Side-chain preferences at a β-strand site of holo-[acyl-carrier-protein] synthase

An exposed β-strand poses a twofold chemical problem: its backbone requires aligned hydrogen-bonding partners, while its side chains may demand both nonpolar cover and charge compensation. The site examined here, on holo-[acyl-carrier-protein] synthase from an unclassified Parcubacteria group organism, combined hydrophobic strand residues with a run of lysines and arginines. All structures and binding outcomes below were computed, and none was measured experimentally.

Target sequence: MKSIGIDIVEVKRFRNVPYKKGSVFYSKIFSDAEIKYCLSKDDPYPHFAARFAAKEAVLKCLKSTIYKIKEVEILNDKKGVPFVRLHGRKSLVVSRFLISLSHTKDQAAAIAFLQ

Starting sequence of the 94-residue minibinder: GVEEIEDPDGDISIRIEAFREDDGKLVTRLEVVYRENGNVWTVIIYFPSEEKNLSPLEVIKKNMDEVVKELRKMIDDPETAEKIISLLKKLVNQ

Structure prediction before any mutation:
Amino acid sequence: MKSIGIDIVEVKRFRNVPYKKGSVFYSKIFSDAEIKYCLSKDDPYPHFAARFAAKEAVLKCLKSTIYKIKEVEILNDKKGVPFVRLHGRKSLVVSRFLISLSHTKDQAAAIAFLQ
Amino acid sequence: GVEEIEDPDGDISIRIEAFREDDGKLVTRLEVVYRENGNVWTVIIYFPSEEKNLSPLEVIKKNMDEVVKELRKMIDDPETAEKIISLLKKLVNQ
């Protein structure tokens, strides 16, 4: 089974809700590891937007599942390349994911491929 | 718990984890993260188990032939697939 998903996100969705420790808005979308990664950047908001876009792209690949956005975790390997970790749910027996993300100061985009 | 192994170069990591779903069933998840031709891929295999008290490693070991078959099918480079299979066997047999 093959599927593709794409998503585009305005950075201002996150910039207009600045991160504060304990934020319910951010904790409903992002894992602690994702927040730590984004906050490590000089400007974290394009990175938050890019991860949100990636999660949405992955969810589009999964289609008839009930995965919540936080259950799709976007991480980086030792060389900084993003990859997907999927938590919970057993609607998928076997799957292979590839993702790519990009952003400007104003917009972020992501694509996900499921095999 | 979580069982994991990584190749020396950091190009492959394997995680085996047990967790409970909303209905209380124990599920084993195999996650393989690997680098191939400049891409980093994530392979995920679920092993639902309803009534047995098998450890995550025992679940994978019981299903090893099917796991090997699926990994060879999904991973484009046969050399990469065999490295992953070798690491998985090492993790399961520790």

In the starting model, the binder's fourth strand paired with the target backbone at Val93, Ser95 and Phe97. Its second and third strands faced the target's Phe83 to Arg89, and its first helix lay against Val94 to Arg96. Each candidate carried mutations in the binder and was compared with the parent sequence, meaning the best design obtained up to that point.

1. For G10L+V40A, the predicted affinity declined from that of the parent sequence. Binder Val40 had packed against target Val81 and Phe83, whereas Gly10, in a loop, had only grazed target Lys78. The candidate yielded no reliable bound structure. Alanine may have covered the hydrophobic patch too sparsely, but the loss of glycine's flexibility could also have contributed.

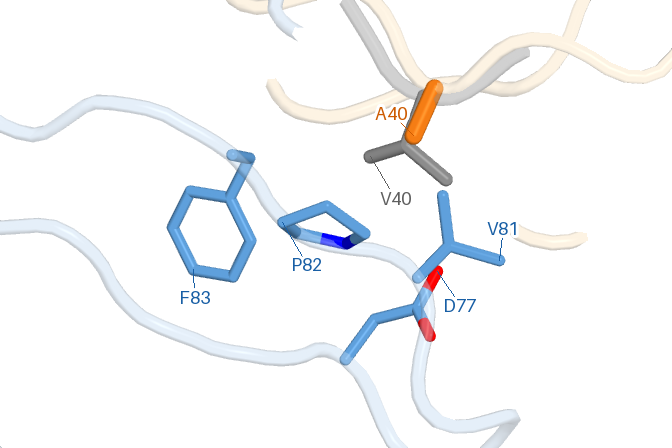
V40A beside target Val81 and Phe83, with the old side chain in gray, the new one in orange and target residues in blue. In every panel, a dashed line is a polar contact in that particular model; the text counts only contacts that most of the models share.

2. Computed affinity after V43A+M74E stood below that of the parent sequence. Binder Val43, on the fourth strand, had rested on target Arg96, and the helical Met74 had covered target Val94, Ser95 and Arg96. No dependable complex emerged. Shrinking one nonpolar side chain and charging the other plausibly disrupted their shared packing, despite the positive charge nearby.

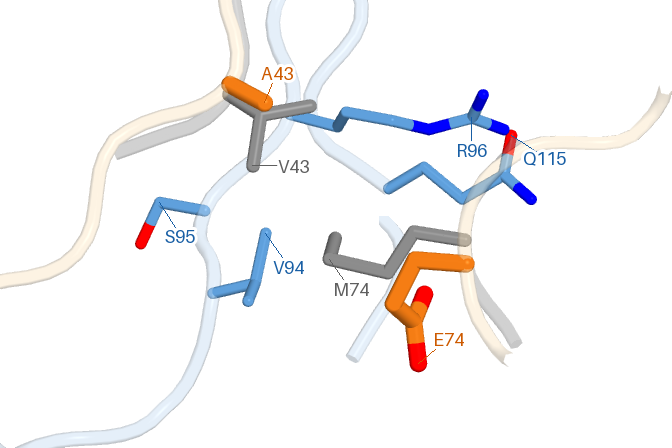
V43A and M74E near target Val94, Ser95, Arg96 and Gln115.

3. Against the parent sequence, F19A+I75V was predicted to leave binding essentially unchanged. Binder Phe19, on the second strand, had lain against target Gly88, and alanine made no persistent contact. Position 75 remained at the fringe of target Arg96, while binder Asp11 gained a salt bridge to target Lys79. Neither original side chain appeared essential in this arrangement, and the parent was retained.

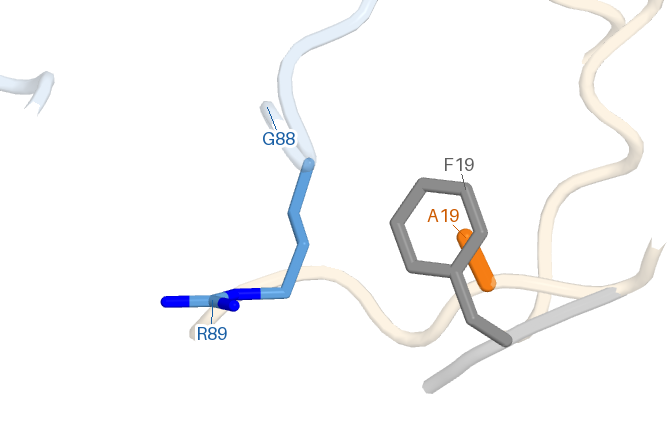
F19A beside target Gly88 and Arg89.

4. Introducing Y34H+R35Q kept the modelled affinity about the same. On the binder's third strand, His34 lacked the tyrosine's hydrogen bond to target Arg96. Gln35 replaced a salt bridge to target Asp77 with a hydrogen bond and removed a positive charge from beside target Lys79, which now paired with binder Asp11. These losses and gains may have cancelled, and the parent was again kept.

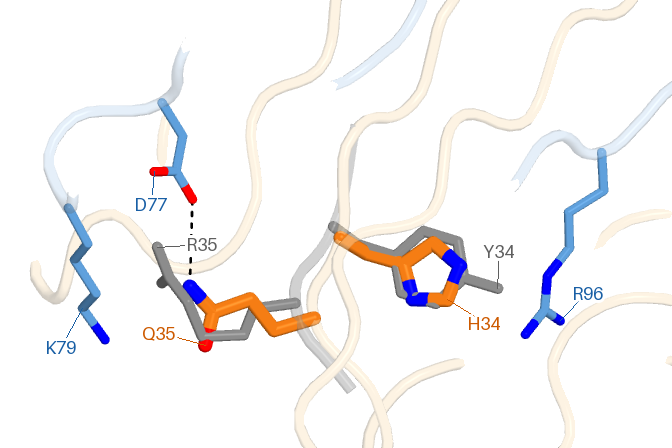
Y34H and R35Q among target Asp77, Lys79 and Arg96.

5. The affinity prediction for V40W+I44V was a decline from the parent sequence. Both binder positions lay on the fourth strand, Val40 against target Val81 and Phe83, and Ile44 against target Leu86. The candidate could not be placed with confidence. Tryptophan may have crowded the first patch, or valine fallen short of the second.

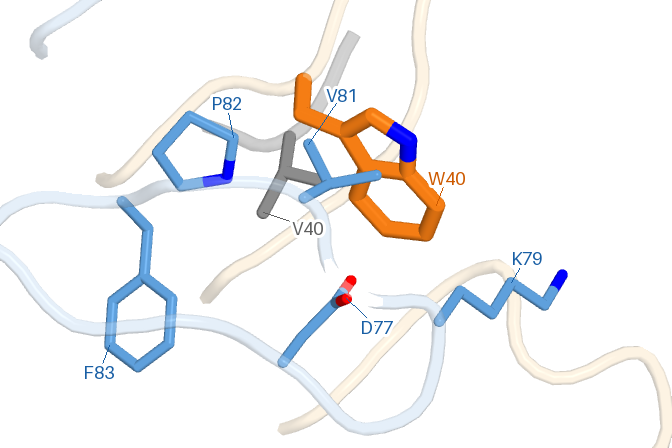
V40W beside target Val81, Pro82 and Phe83.

6. After I45A+M74L, predicted affinity stood far above that of the parent sequence. Binder Ala45 still packed on target Val94. Leu74 preserved the methionine's contacts with target Val94, Ser95 and Arg96 and also reached Gln115, although binder Tyr46 lost its backbone pairing with target Val93. A smaller strand residue and a less flexible helix residue may have fitted more snugly together, but these modest contact changes did not account for the size of the gain. The candidate became the parent sequence.

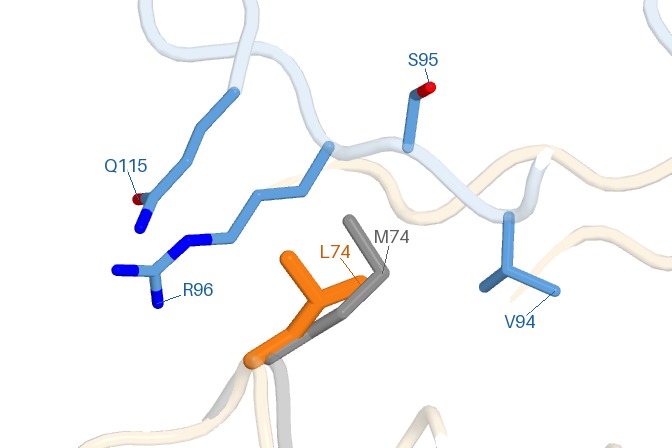
M74L against target Val94, Ser95, Arg96 and Gln115.

7. Relative to the new parent, R29E+V43I was predicted to give a poorer binder. Binder Arg29, on the third strand, had only skirted target Leu86 to Gly88, whereas glutamate formed a salt bridge with target Arg89. Ile43 packed on target Arg96 as valine had. The contacts offered no clear explanation, and an added ion pair was evidently no guarantee of improvement.

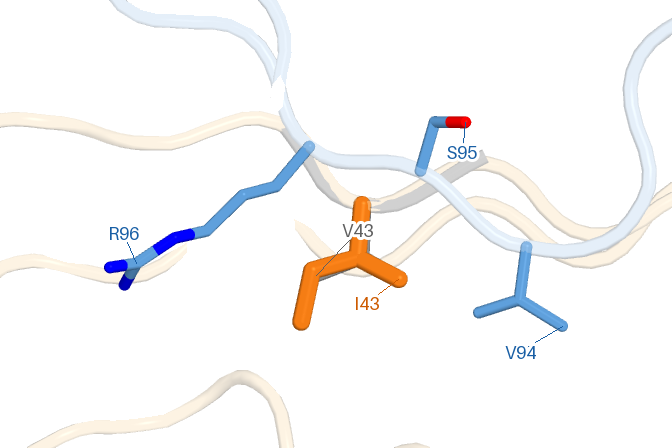
V43I alongside target Val94, Ser95 and Arg96.

8. Introducing E70D+D76M lowered the computed affinity. In the binder's helix, Asp70 maintained the glutamate's contact with target Val94. In the following loop, Met76 gave up the aspartate's salt bridge to target Arg96 and scarcely met that residue. Reduced charge compensation was the likelier cause, although the shorter side chain at 70 could not be excluded.

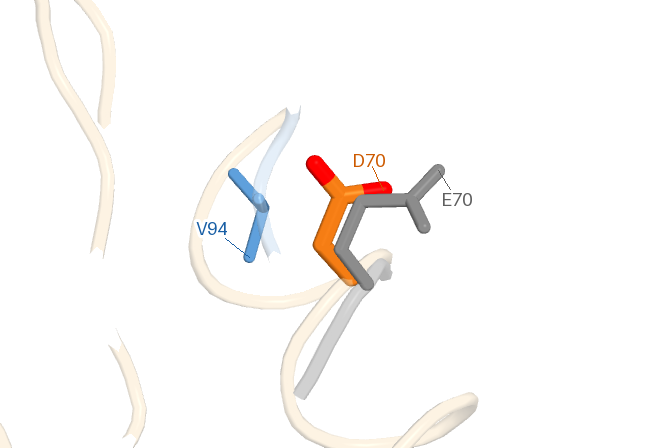
E70D beside target Val94.

9. For E31M+R35I, the modelled affinity declined steeply from the parent's, and no credible bound arrangement was found. Both mutations made charged residues of the binder's third strand nonpolar, removing the groups that had paired Glu31 with target Arg85 and Arg35 with target Asp77. Since glutamine had been tolerated at 35 in candidate 4, suspicion fell more on Glu31, though isoleucine might have been less acceptable than glutamine.

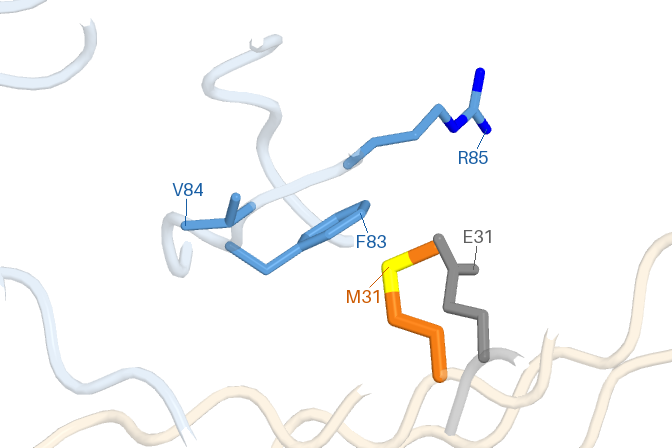
E31M near target Phe83, Val84 and Arg85.

10. Predicted affinity after V43I+Y46S stood above that of the parent sequence. Binder Tyr46 had lain along target Gly88 to Lys90; serine instead packed on Ser91 and hydrogen-bonded to the Leu92 backbone. Binder Glu21 gained hydrogen bonds to target Ser91, and Phe19 reached target Lys90, while Leu74 lost contact with target Val94 and Ser95. Ile43 stayed on target Arg96. Removing the ring seemingly let the target loop settle differently, although serine was never tested alone. Both mutations were carried forward.

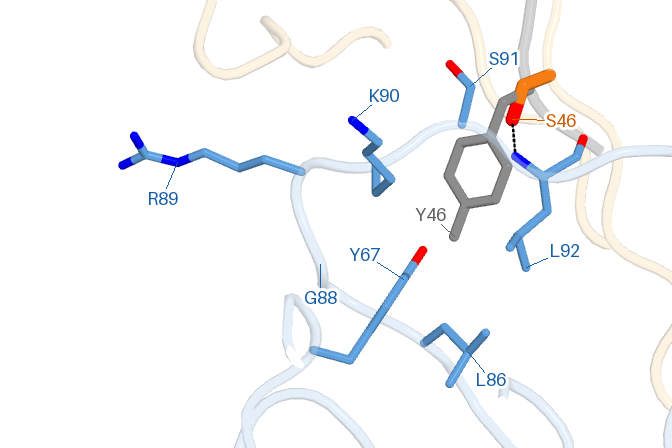
Y46S beside the target loop from Gly88 to Leu92.

11. Against this parent, I44N+S46Y was predicted to leave a much poorer binder. Binder Asn44 kept the backbone pairing with target Ser95 but lost the isoleucine's packing on Leu86, Leu92 and Phe97, a cluster ill suited to a polar amide. The restored Tyr46 contacted target Leu86 and Lys90 instead of Ser91 and Leu92, and binder Glu21 lost its bonds to target Ser91. Either disturbance could have been costly.

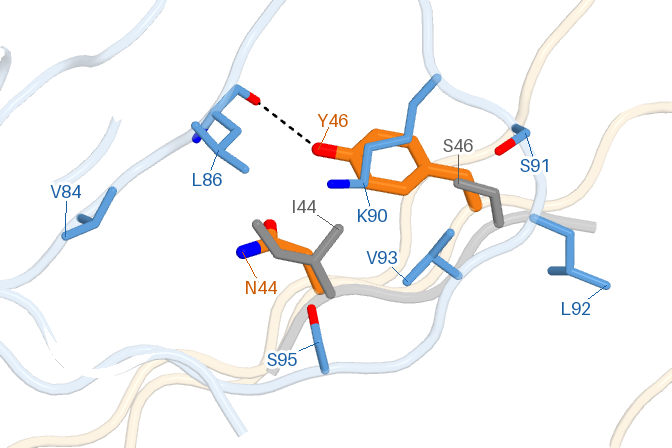
I44N and S46Y among target Leu86, Lys90, Ser91, Leu92 and Ser95.

12. Introducing E31A+T42I sharply lowered the predicted affinity, leaving no trustworthy model of the complex. Binder Glu31 had formed the salt bridge to target Arg85. Thr42, on the fourth strand, had paired with target Phe97 through its backbone while also hydrogen-bonding to the backbone of Val84. Alanine lacked the charge and isoleucine the hydroxyl, so two polar anchors were presumably lost together.

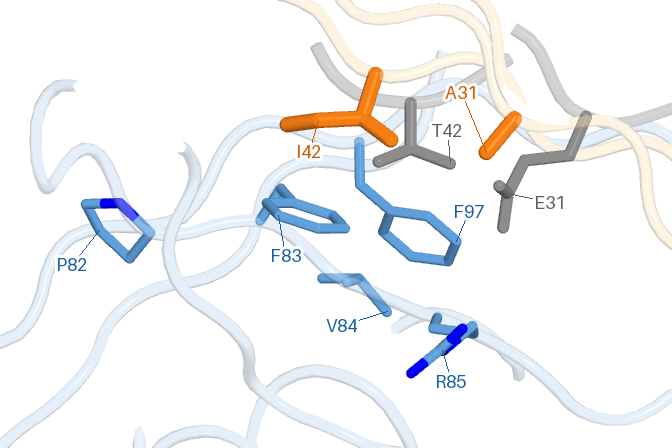
E31A and T42I near target Phe83, Val84, Arg85 and Phe97.

13. The computed affinity for V40P+S46Y showed a large decline from the parent sequence, and the binding geometry was uncertain. Binder Val40 had covered target Val81 and Phe83, and Ser46 had engaged target Ser91 and Leu92. Proline, which lacks an amide hydrogen and restricts the backbone, may have distorted the fourth strand, while tyrosine probably disturbed the loop contacts again.

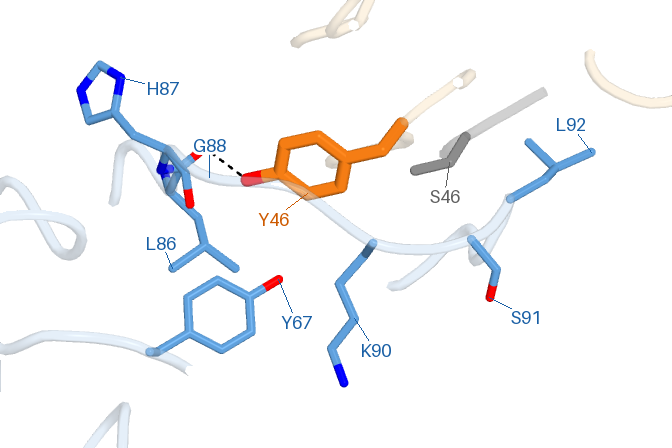
S46Y near target Leu86, Lys90, Ser91 and Leu92.

14. Modelled affinity after R15A+E21V stood far below that of the parent sequence. On the binder's second strand, Ala15 lost the arginine's packing on target Arg85, and relief of their like-charge pairing was not enough to rescue the candidate. Val21 touched target Arg89 but could not reproduce the glutamate's hydrogen bonds to Ser91. Binder Phe19 and Ser46 also lost contacts with target Lys90 and Leu92, respectively, suggesting that the loop interactions were interdependent.

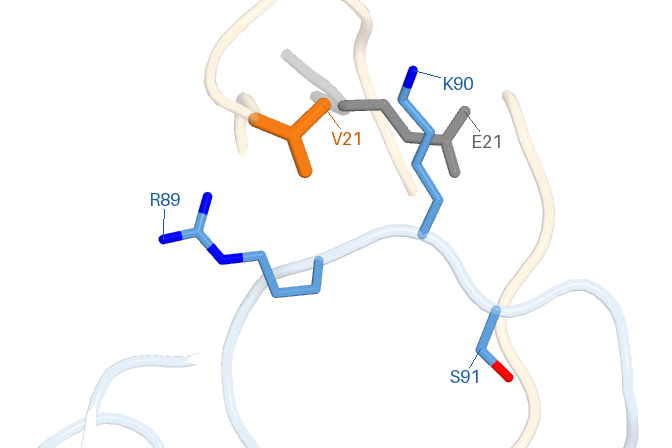
E21V beside target Arg89, Lys90 and Ser91.

15. Compared with the parent sequence, V27T+E31Y was predicted to bind much more weakly. Binder Val27 had been marginal to target Ser91, and threonine made no lasting contact. Tyr31 packed on target Arg85 and hydrogen-bonded to the Leu86 backbone, but forfeited the salt bridge, and binder Phe19 left target Arg89 and Lys90. Together with candidates 9 and 12, this suggested a need for negative charge at 31, although that position was never mutated alone.

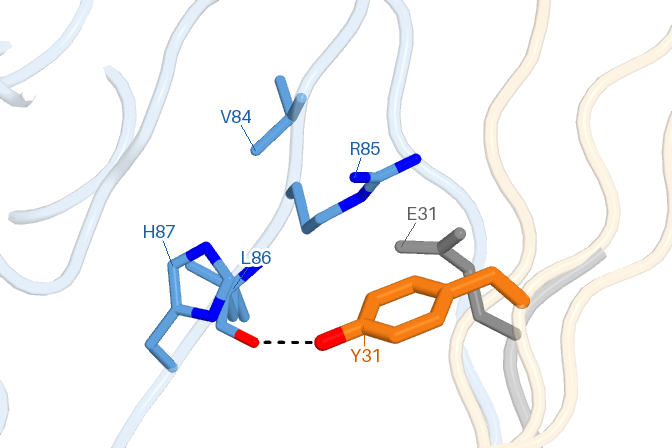
E31Y beside target Val84, Arg85 and Leu86.

16. Introducing F19D+W41M greatly lowered the expected affinity. On the binder's fourth strand, Met41 retained contact with target Arg96 and Leu98 but lost Phe97 and Phe113, which the broad indole had covered. Asp19 exchanged packing on target Arg89 and Lys90 for a hydrogen bond to the Gly88 backbone, and binder Ser46 lost its bond to target Leu92. The earlier tolerance of Ala19 did not single out Met41 as the cause, because Phe19 had since acquired different partners.

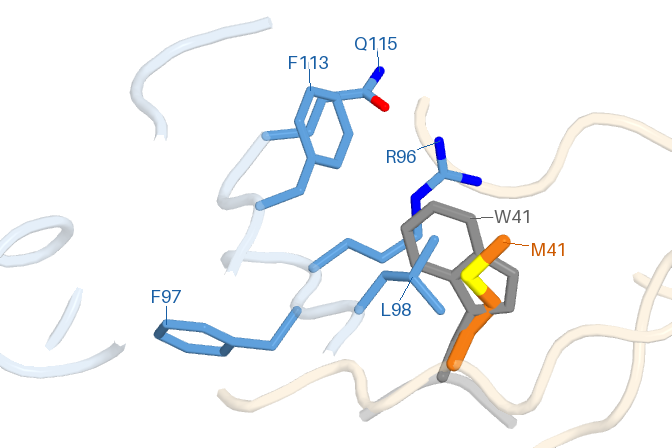
W41M against target Arg96, Phe97, Leu98 and Phe113.

The best design overall was candidate 10, which combined V43I+I45A+Y46S+M74L. It was predicted to bind far better than the starting design, with a confidently modelled interface.

Final sequence: GVEEIEDPDGDISIRIEAFREDDGKLVTRLEVVYRENGNVWTIIASFPSEEKNLSPLEVIKKNMDEVVKELRKLIDDPETAEKIISLLKKLVNQ

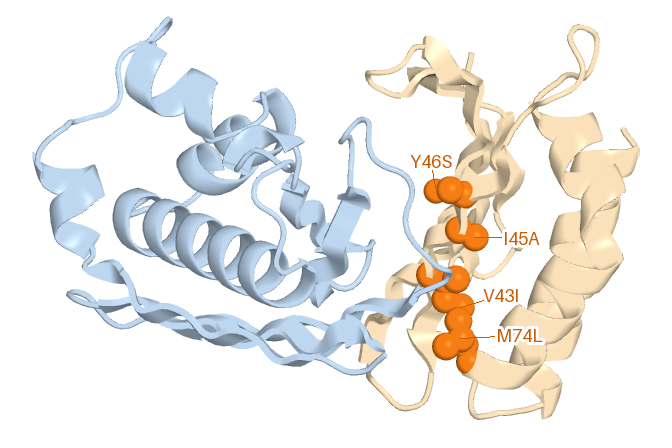
The final complex, with the target in pale blue, the binder in pale orange and side chains that differ from the start as orange spheres.

Because mutations were always made in pairs, the preferences of individual positions remained inferences. The predictions favored a binder strand paired with target Ser95 and Phe97 and furnished with well-matched side chains: valine at 40 over target Val81 and Phe83, tryptophan at 41 reaching Phe97 and Phe113, a threonine hydroxyl at 42 for the Val84 backbone, and isoleucine at 44 against Leu86, Leu92 and Phe97. The largest gain came with a small residue at binder position 45 and leucine at 74, beside target Val94 and Arg96.

Around this core, the predictions favored acidic binder residues at 31 and 76, opposite target Arg85 and Arg96, and serine at 46 with glutamate at 21 to hydrogen-bond the target's Ser91 and Leu92. Binder positions 34 and 75 appeared more permissive. The changes to avoid, on this computed evidence, were proline or a marked change of size at 40, polar groups at 44, charge at 74, restored bulk at 46, and neutral replacements for the carboxylates at 21, 31 and 76.